Client: A tyrosine near the start of my target's chain sits in the binding site, beside a stretch of hydrophobic strands. The target is a VOC family protein from a Dehalococcoidia bacterium.

Its sequence is: MIHYENIHHIAFVAADLQRGMEEVGEVYGVDWTTPRHLELPVRDARGDRSLKLSVVYSQQGPLFLEVLQAVPESVWALTPGSHLHHIGVHVDDVEAEISRLEGLGQAIEAAGIGPGGRLNSWAYLQSSQALRVEIMDISGREATAQWARGEIA

My starting design, a 71-residue minibinder, is: SEARREFRRLLARLRRAIEEFEETGDPRYIDEILELIIQLFTIYRDNPETLDKEEVRELAQRFLEFLLERR

Co-folded model of the target and the binder:
């Protein structure tokens, strides 16, 4: 279940991460974390694969901004007509929410493969051609906040 | 205060944009809605002792629920 109190971030995908950081940061008056370079296990329409992602969050909240380096042929590919990519919300149980939505006939665009090979980390719902909704496991909220504040790597 | 007036003005715009999106289904409202949410939280961030972010969160939830139910 999506709860308004768990809205965490709005994200942009940029062709060039540094330029995207500069443009978005100037518009909204935020400072950025040091870029985090991740290798993520992802399940999407192409199957299970490892994708490299570079990301920053704004240091300022309570609504954080995120900029991601575009990754071709993935959920992070550039989308025509908008630089806005998704809104991210925490949910109590990503795996349960995926199961609920699939039971209603909805499709998950992509999901992170977490511990035990389970889809328990995050998922993108393709709710329209213009916007994704990302659900994220609430258990990761504090670690993400600590990283964004520079308290952990 | 000026911050409170601007916050209320943008909040009314956000509500109106969400209503227009619900009525028309025009995806061009989506960017406006997200930008308004960002602007409202930015003003809140700078004035957290005098402003209340909960109505913004409630409107954002209304928007997200509508998006998810349009399938």
């Amino acid at each position: 279940m999506i709860h308004y109190e768990n809205i965490h971030h709005i994200a942009f995908v940029a062709a060039d991460l540094q330029r995207g950081m500069e443009e978005v940061g100037e518009v909204y008056g935020v400072d950025w974390t040091t870029p985090r370079h991740l290798e993520l296990p992802v399940r999407d329409a192409r199957g299970d694969r490892s994708l490299k992602l570079s990301v920053v969050y704004s240091q300022q909240g309570p609504l954080f901004l995120e900029v991601l380096q575009a990754v071709p042929e993935s959920v992070w590919a550039l989308t025509p007509g908008s630089h806005l990519h998704h809104i991210g919300v925490h949910v109590d149980d990503v795996e349960a929410e995926i199961s609920r939505l699939e039971g209603l006939g909805q499709a998950i665009e992509a999901a992170g493969i977490g511990p035990g090979g389970r889809l328990n980390s995050w998922a993108y719902l393709q709710s329209s051609q213009a916007l994704r909704v990302e659900i994220m496991d609430i258990s990761g909220r504090e670690a993400t906040a600590q990283w964004a504040r520079g308290e952990i790597a | 205060s000026e911050a409170r007036r601007e916050f209320r003005r943008l909040l009314a715009r956000l509500r109106r944009a969400i209503e227009e999106f619900e009525e028309t289904g025009d995806p061009r409202y989506i960017d406006e809605i997200l930008e308004l949410i960002i602007q409202l939280f930015t003003i809140y961030r700078d004035n957290p002792e005098t402003l209340d972010k909960e109505e913004v969160r409630e409107l954002a939830q209304r928007f997200l629920e509508f998006l998810l139910e349009r399938r």

How do they meet?

Consultant: Every structure and binding effect here is predicted, and none of these binders has been made or tested. The binder's second helix lies against target Ile10, Phe12, Tyr28, Pro62 and Leu84. Its third runs past that tyrosine, target Tyr4, and along Ile7, Ile87 and Leu131. Each round compares a substitution with the parent, the best design so far.

Client: Does the F66W variant lose affinity for the target?

Consultant: No, it is predicted to gain affinity, and it becomes the parent. Phe66, on the third helix, has no lasting target contact, and tryptophan only grazes target Gln129. Binder Phe21, Ile30 and Leu67 also come to rest against Gln129, while Glu58 loses target Tyr4 and Gln61 loses its hydrogen bond to target Ile2. The larger ring may help indirectly, by resettling its neighbours.

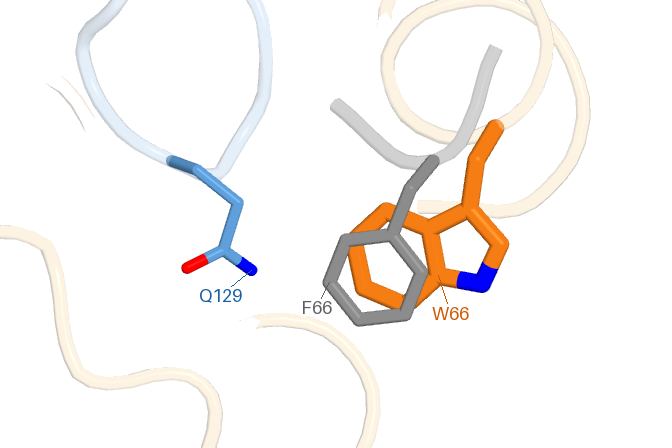
F66W near target Gln129, with the old side chain gray, the new one orange and target residues blue. Throughout, dashed lines are the polar contacts of just the one model drawn; the discussion ignores those that don't recur across predictions.

Client: Is R57Y better, worse or the same as this parent?

Consultant: Better, by prediction, so it is carried forward alongside F66W. On the third helix, Arg57 lies against target Tyr4 and Glu5, whereas tyrosine lies against Tyr4 and Ile7. An aromatic ring plausibly suits that greasy surface better than a flexible, charged chain. Binder Lys53 loses contact with target Pro62.

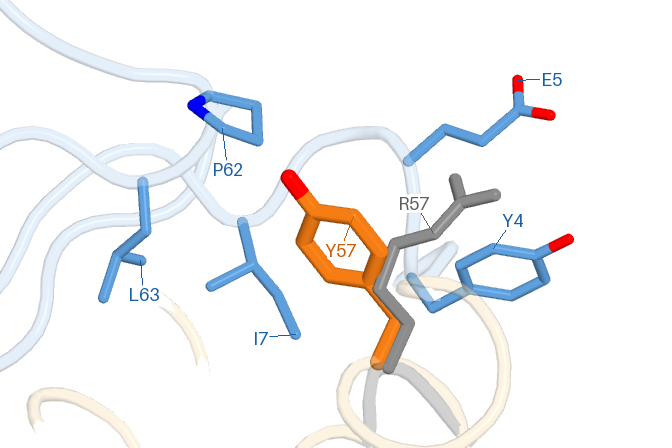
R57Y with target Tyr4, Glu5, Ile7, Pro62 and Leu63.

Client: Does E58R bind more tightly or more loosely than the new parent?

Consultant: Neither; it is predicted to bind about as well, so the parent stays. Glu58, next along the helix, has no persistent contact, and arginine merely brushes target Tyr4. Charge seems to matter little this far out.

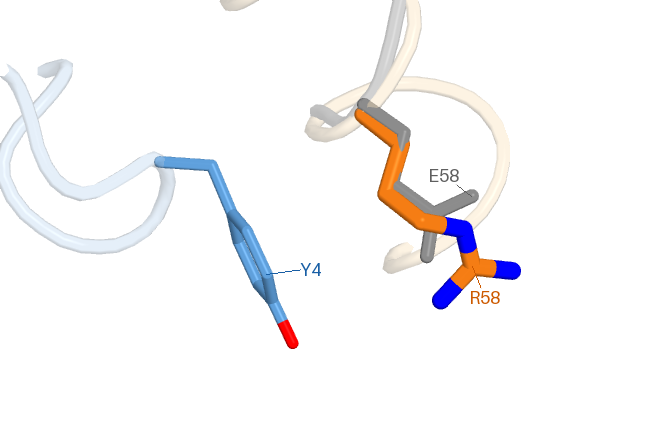
E58R with target Tyr4.

Client: Does Q39R lose affinity?

Consultant: No, predicted affinity is preserved, though not improved. At this second-helix position, glutamine and arginine both just skim target Tyr28, so the added charge finds no evident partner.

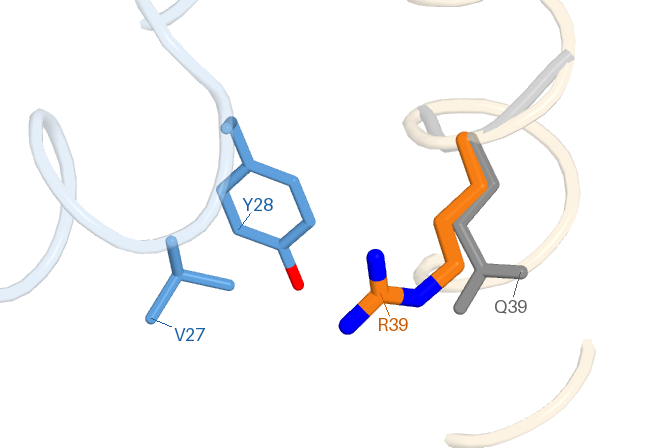
Q39R with target Val27 and Tyr28.

Client: How does R71N compare with the parent?

Consultant: About the same, as modelled. The binder's terminal arginine lightly touches target Gly103 and Leu104, and the shorter asparagine makes no consistent contact. That light touch appears dispensable.

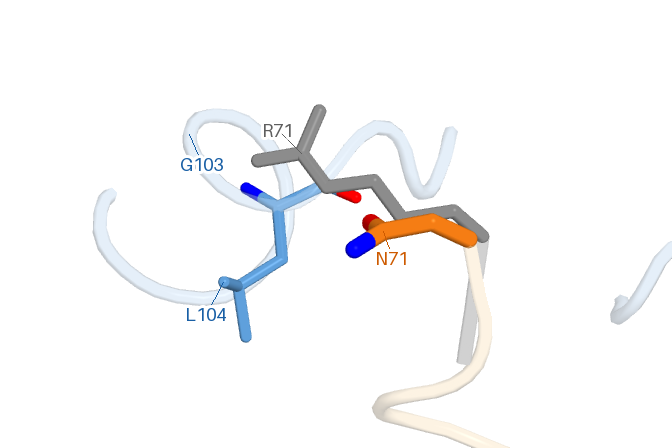
R71N with target Gly103 and Leu104.

Client: Is binding tighter or looser with Q61H?

Consultant: Neither, the prediction says. In this parent, Gln61 of the third helix hydrogen-bonds to the backbone of target Ile2 and Tyr4 and rests against His3 and Tyr4. Histidine keeps only the Ile2 bond but leans on all three residues, while binder Leu34 picks up target Ile87. The extra packing may offset the missing bond.

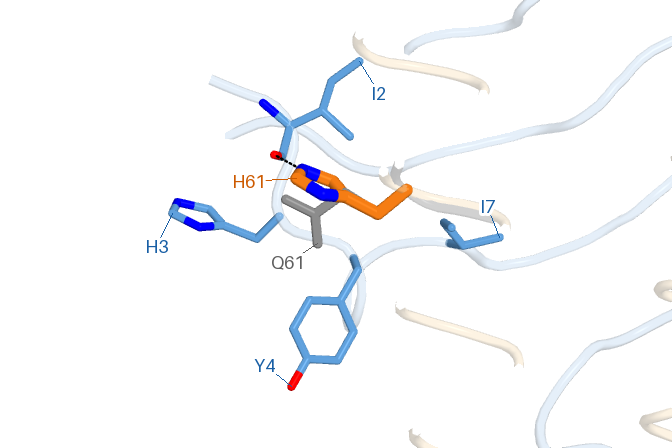
Q61H with target Ile2, His3, Tyr4 and Ile7.

Client: Does P27L cost any affinity?

Consultant: No, computed affinity holds about level. Pro27, at the start of the second helix, hardly reaches target Ala130. Leucine settles against it, but covering so small a side chain at the rim apparently adds little.

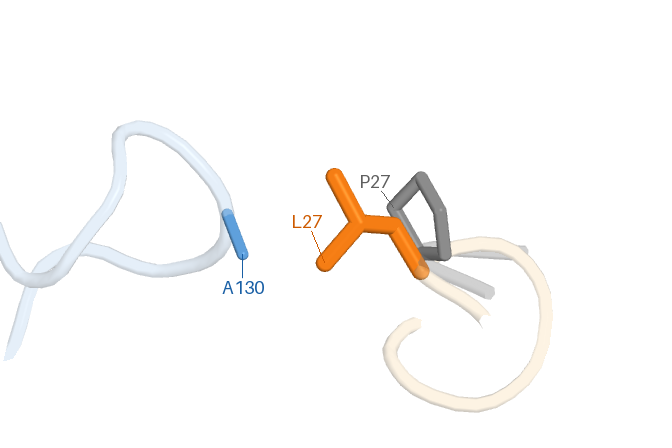
P27L with target Ala130.

Client: Is E65Q better, worse or the same?

Consultant: The same, by prediction. Glu65, on the third helix, grazes target Met1 and Ile2, while neutral glutamine rests on Tyr4 instead. Binder Leu34 again reaches target Ile87, but neither contact brings a clear gain.

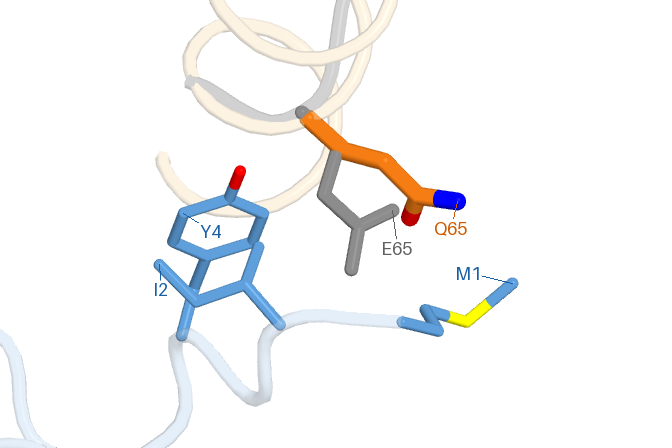
E65Q with target Met1, Ile2 and Tyr4.

Client: Does P27N bind more tightly or more loosely?

Consultant: It is expected to bind about as well. Asparagine trades proline's faint contact with target Ala130 for packing against Gln129. With proline, leucine and asparagine all comparable, this position looks permissive.

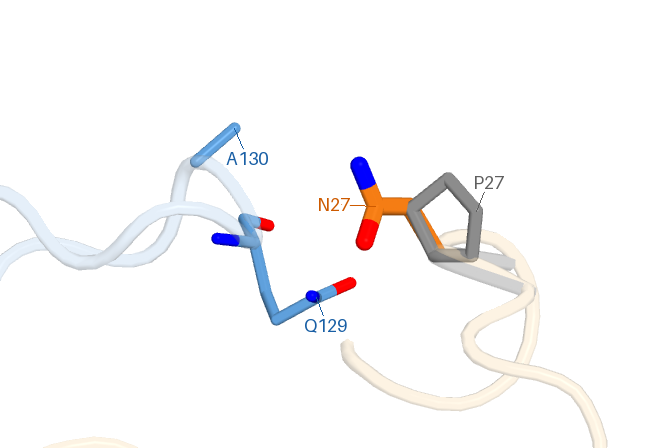
P27N with target Gln129 and Ala130.

Client: Does R45L lose affinity?

Consultant: Yes, and the predicted loss is large. Arg45, near the end of the second helix, hydrogen-bonds to the backbone of target Tyr28 and lies along Gln60. Leucine cannot make that bond and only brushes target Gln60, Gly61 and Pro62, probably leaving a polar patch without a partner. Binder Lys53 regains target Pro62, but the parent stays well ahead.

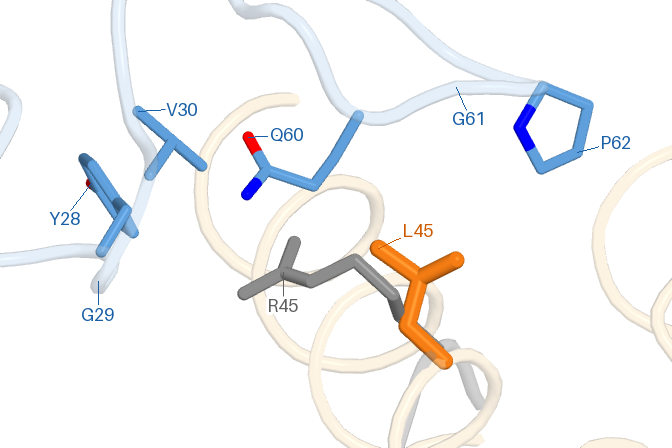
R45L with target Tyr28, Gly29, Val30, Gln60, Gly61 and Pro62.

Client: Is R45Q better, worse or the same as the parent?

Consultant: Worse, as modelled. Glutamine hydrogen-bonds to the backbone of target Gly61 but gives up arginine's contacts with Tyr28 and Gln60, and binder Lys53 again meets target Pro62. The drop is smaller than with leucine, which suggests that polarity helps but cannot replace arginine's reach or charge.

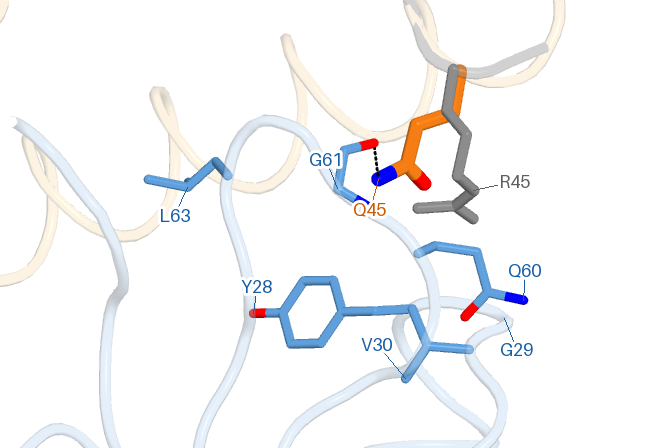
R45Q with target Tyr28, Gly29, Val30, Gln60, Gly61 and Leu63.

Client: Does Q61V tighten or loosen binding?

Consultant: Neither, by prediction. Valine gives up glutamine's backbone hydrogen bonds and sits against target Ile2 and Tyr4. Binder Leu64 and Glu65 close in on Ile2, with Glu65 bonding to its backbone. As with histidine, other contacts may make up the difference.

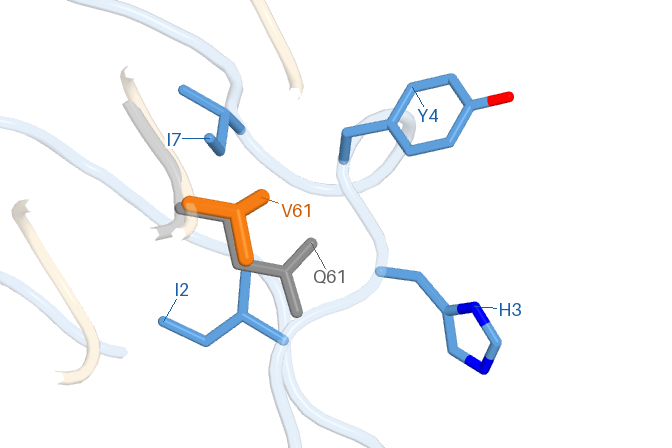
Q61V with target Ile2, His3, Tyr4 and Ile7.

Client: Is affinity lost with D31N?

Consultant: No, it is predicted to be preserved. Asp31, on the second helix, rests against target Leu84. Asparagine keeps that contact and adds a hydrogen bond to target Ser82. The bond brings no clear benefit, perhaps because water competes for it.

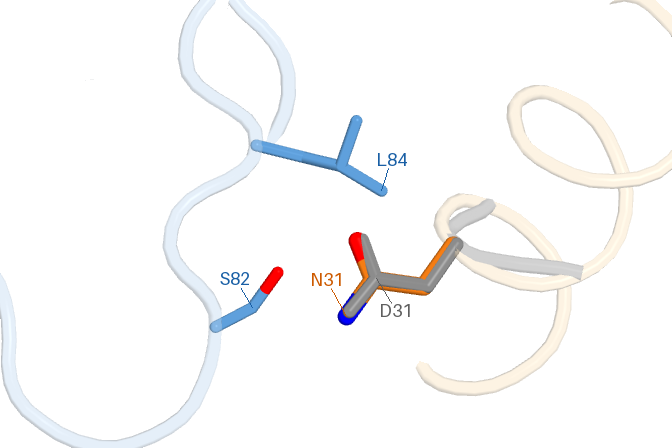
D31N with target Ser82 and Leu84.

Client: Where does Y44K stand against the parent?

Consultant: It is predicted to be worse. Tyr44, on the second helix, lies against target Pro62, and lysine holds no lasting contact. Binder Glu54 also loses target Tyr4, although Leu34 gains target Ile87. Aromatic faces stack well on proline, so losing the ring is a likely cause.

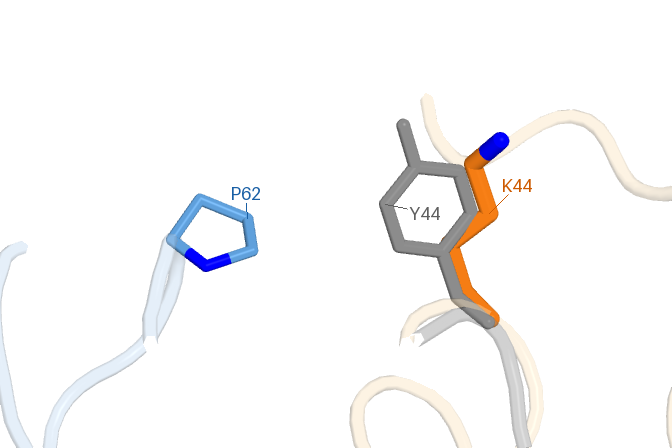
Y44K with target Pro62.

Client: Does L67M bind more tightly or more loosely?

Consultant: Neither; modelled binding is about level. Leu67, late in the third helix, contacts target Leu131. Methionine does too and extends to Gln129, so either hydrophobic side chain seems adequate.

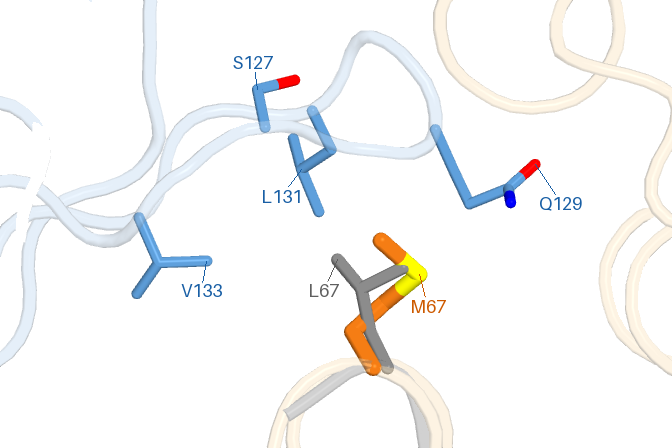
L67M with target Ser127, Gln129, Leu131 and Val133.

Client: Does R45S lose affinity?

Consultant: Yes, predicted affinity is lost. Like glutamine, serine bonds to the backbone of target Gly61 and lacks arginine's contacts with Tyr28 and Gln60, while binder Lys53 returns to target Pro62. The bond to Gly61 again looks like an incomplete replacement.

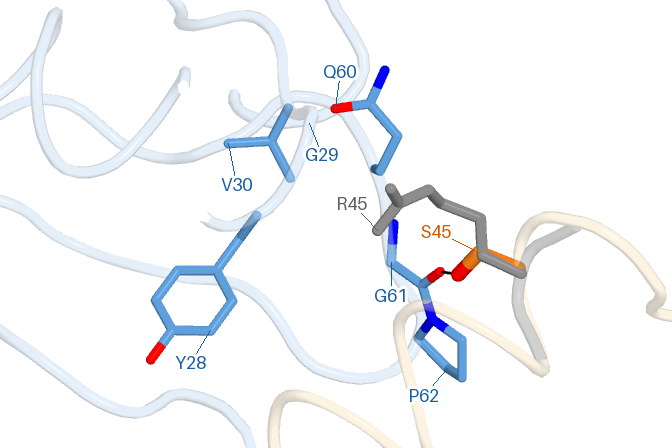
R45S with target Tyr28, Gly29, Val30, Gln60, Gly61 and Pro62.

Client: Is R70K better, worse or the same?

Consultant: The same, as computed. In the binder's tail, Arg70 skims target Leu104 and Gln106, and lysine skims only Gln106. Binder Arg71 gains a hydrogen bond to the target Leu104 backbone and Leu34 reaches target Ile87, with no clear net effect.

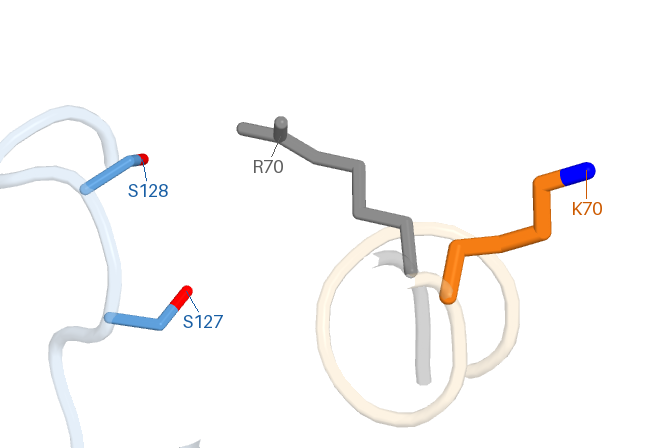
R70K with target Ser127 and Ser128.

Client: Is Y57F tighter or looser than the parent?

Consultant: Neither; it is predicted to bind about as well. Phenylalanine keeps tyrosine's contacts with target Tyr4 and Ile7 and adds Pro62, which binder Lys53 also touches. This suggests that the ring matters and the hydroxyl is optional.

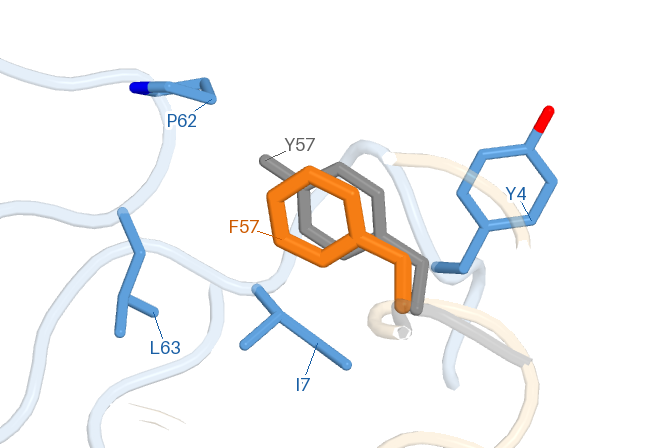
Y57F with target Tyr4, Ile7, Pro62 and Leu63.

Client: Which design comes out best overall?

Consultant: F66W/R57Y, which is predicted to bind better than the start, with a confidently modelled interface.

Its sequence is: SEARREFRRLLARLRRAIEEFEETGDPRYIDEILELIIQLFTIYRDNPETLDKEEVYELAQRFLEWLLERR

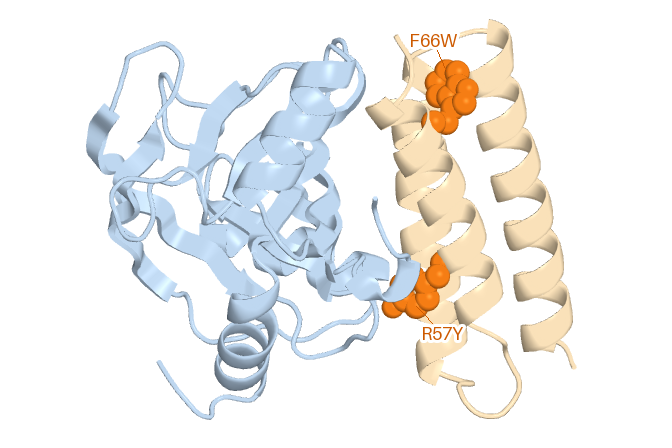
The final complex, with the target pale blue, the binder pale orange and the side chains that differ from the start as orange spheres.

Client: What does this target want from a binder?

Consultant: The predictions favor a hydrophobic centre flanked by aromatic rings and a long polar anchor. Binder Leu34, Ile37 and Ile38 cover target Ile10, and Phe41 meets target Pro62 and Leu63. Binder Ile30, Phe63 and Leu67 gather around target Leu131, Leu64 lies on target Ile7 and Ile87, and Leu68 on target Ile2 and Val133. At the edge, binder Glu69 forms a salt bridge with target Arg100. Of these binder positions only 67 is varied, so the others' importance is inferred from structure.

The substitutions favor arginine at binder position 45, reaching the target Tyr28 backbone, and tyrosine at 44, against target Pro62. They also favor tyrosine or phenylalanine at 57, over target Tyr4 and Ile7, and tryptophan over phenylalanine at 66. Positions 27, 31, 39, 58, 61, 65, 70 and 71 tolerate the changes tried without clear gain, even where a contact is added. Predicted binding suffers when lysine replaces the ring at 44 or a shorter side chain replaces Arg45, so avoid those changes, above all leucine at 45.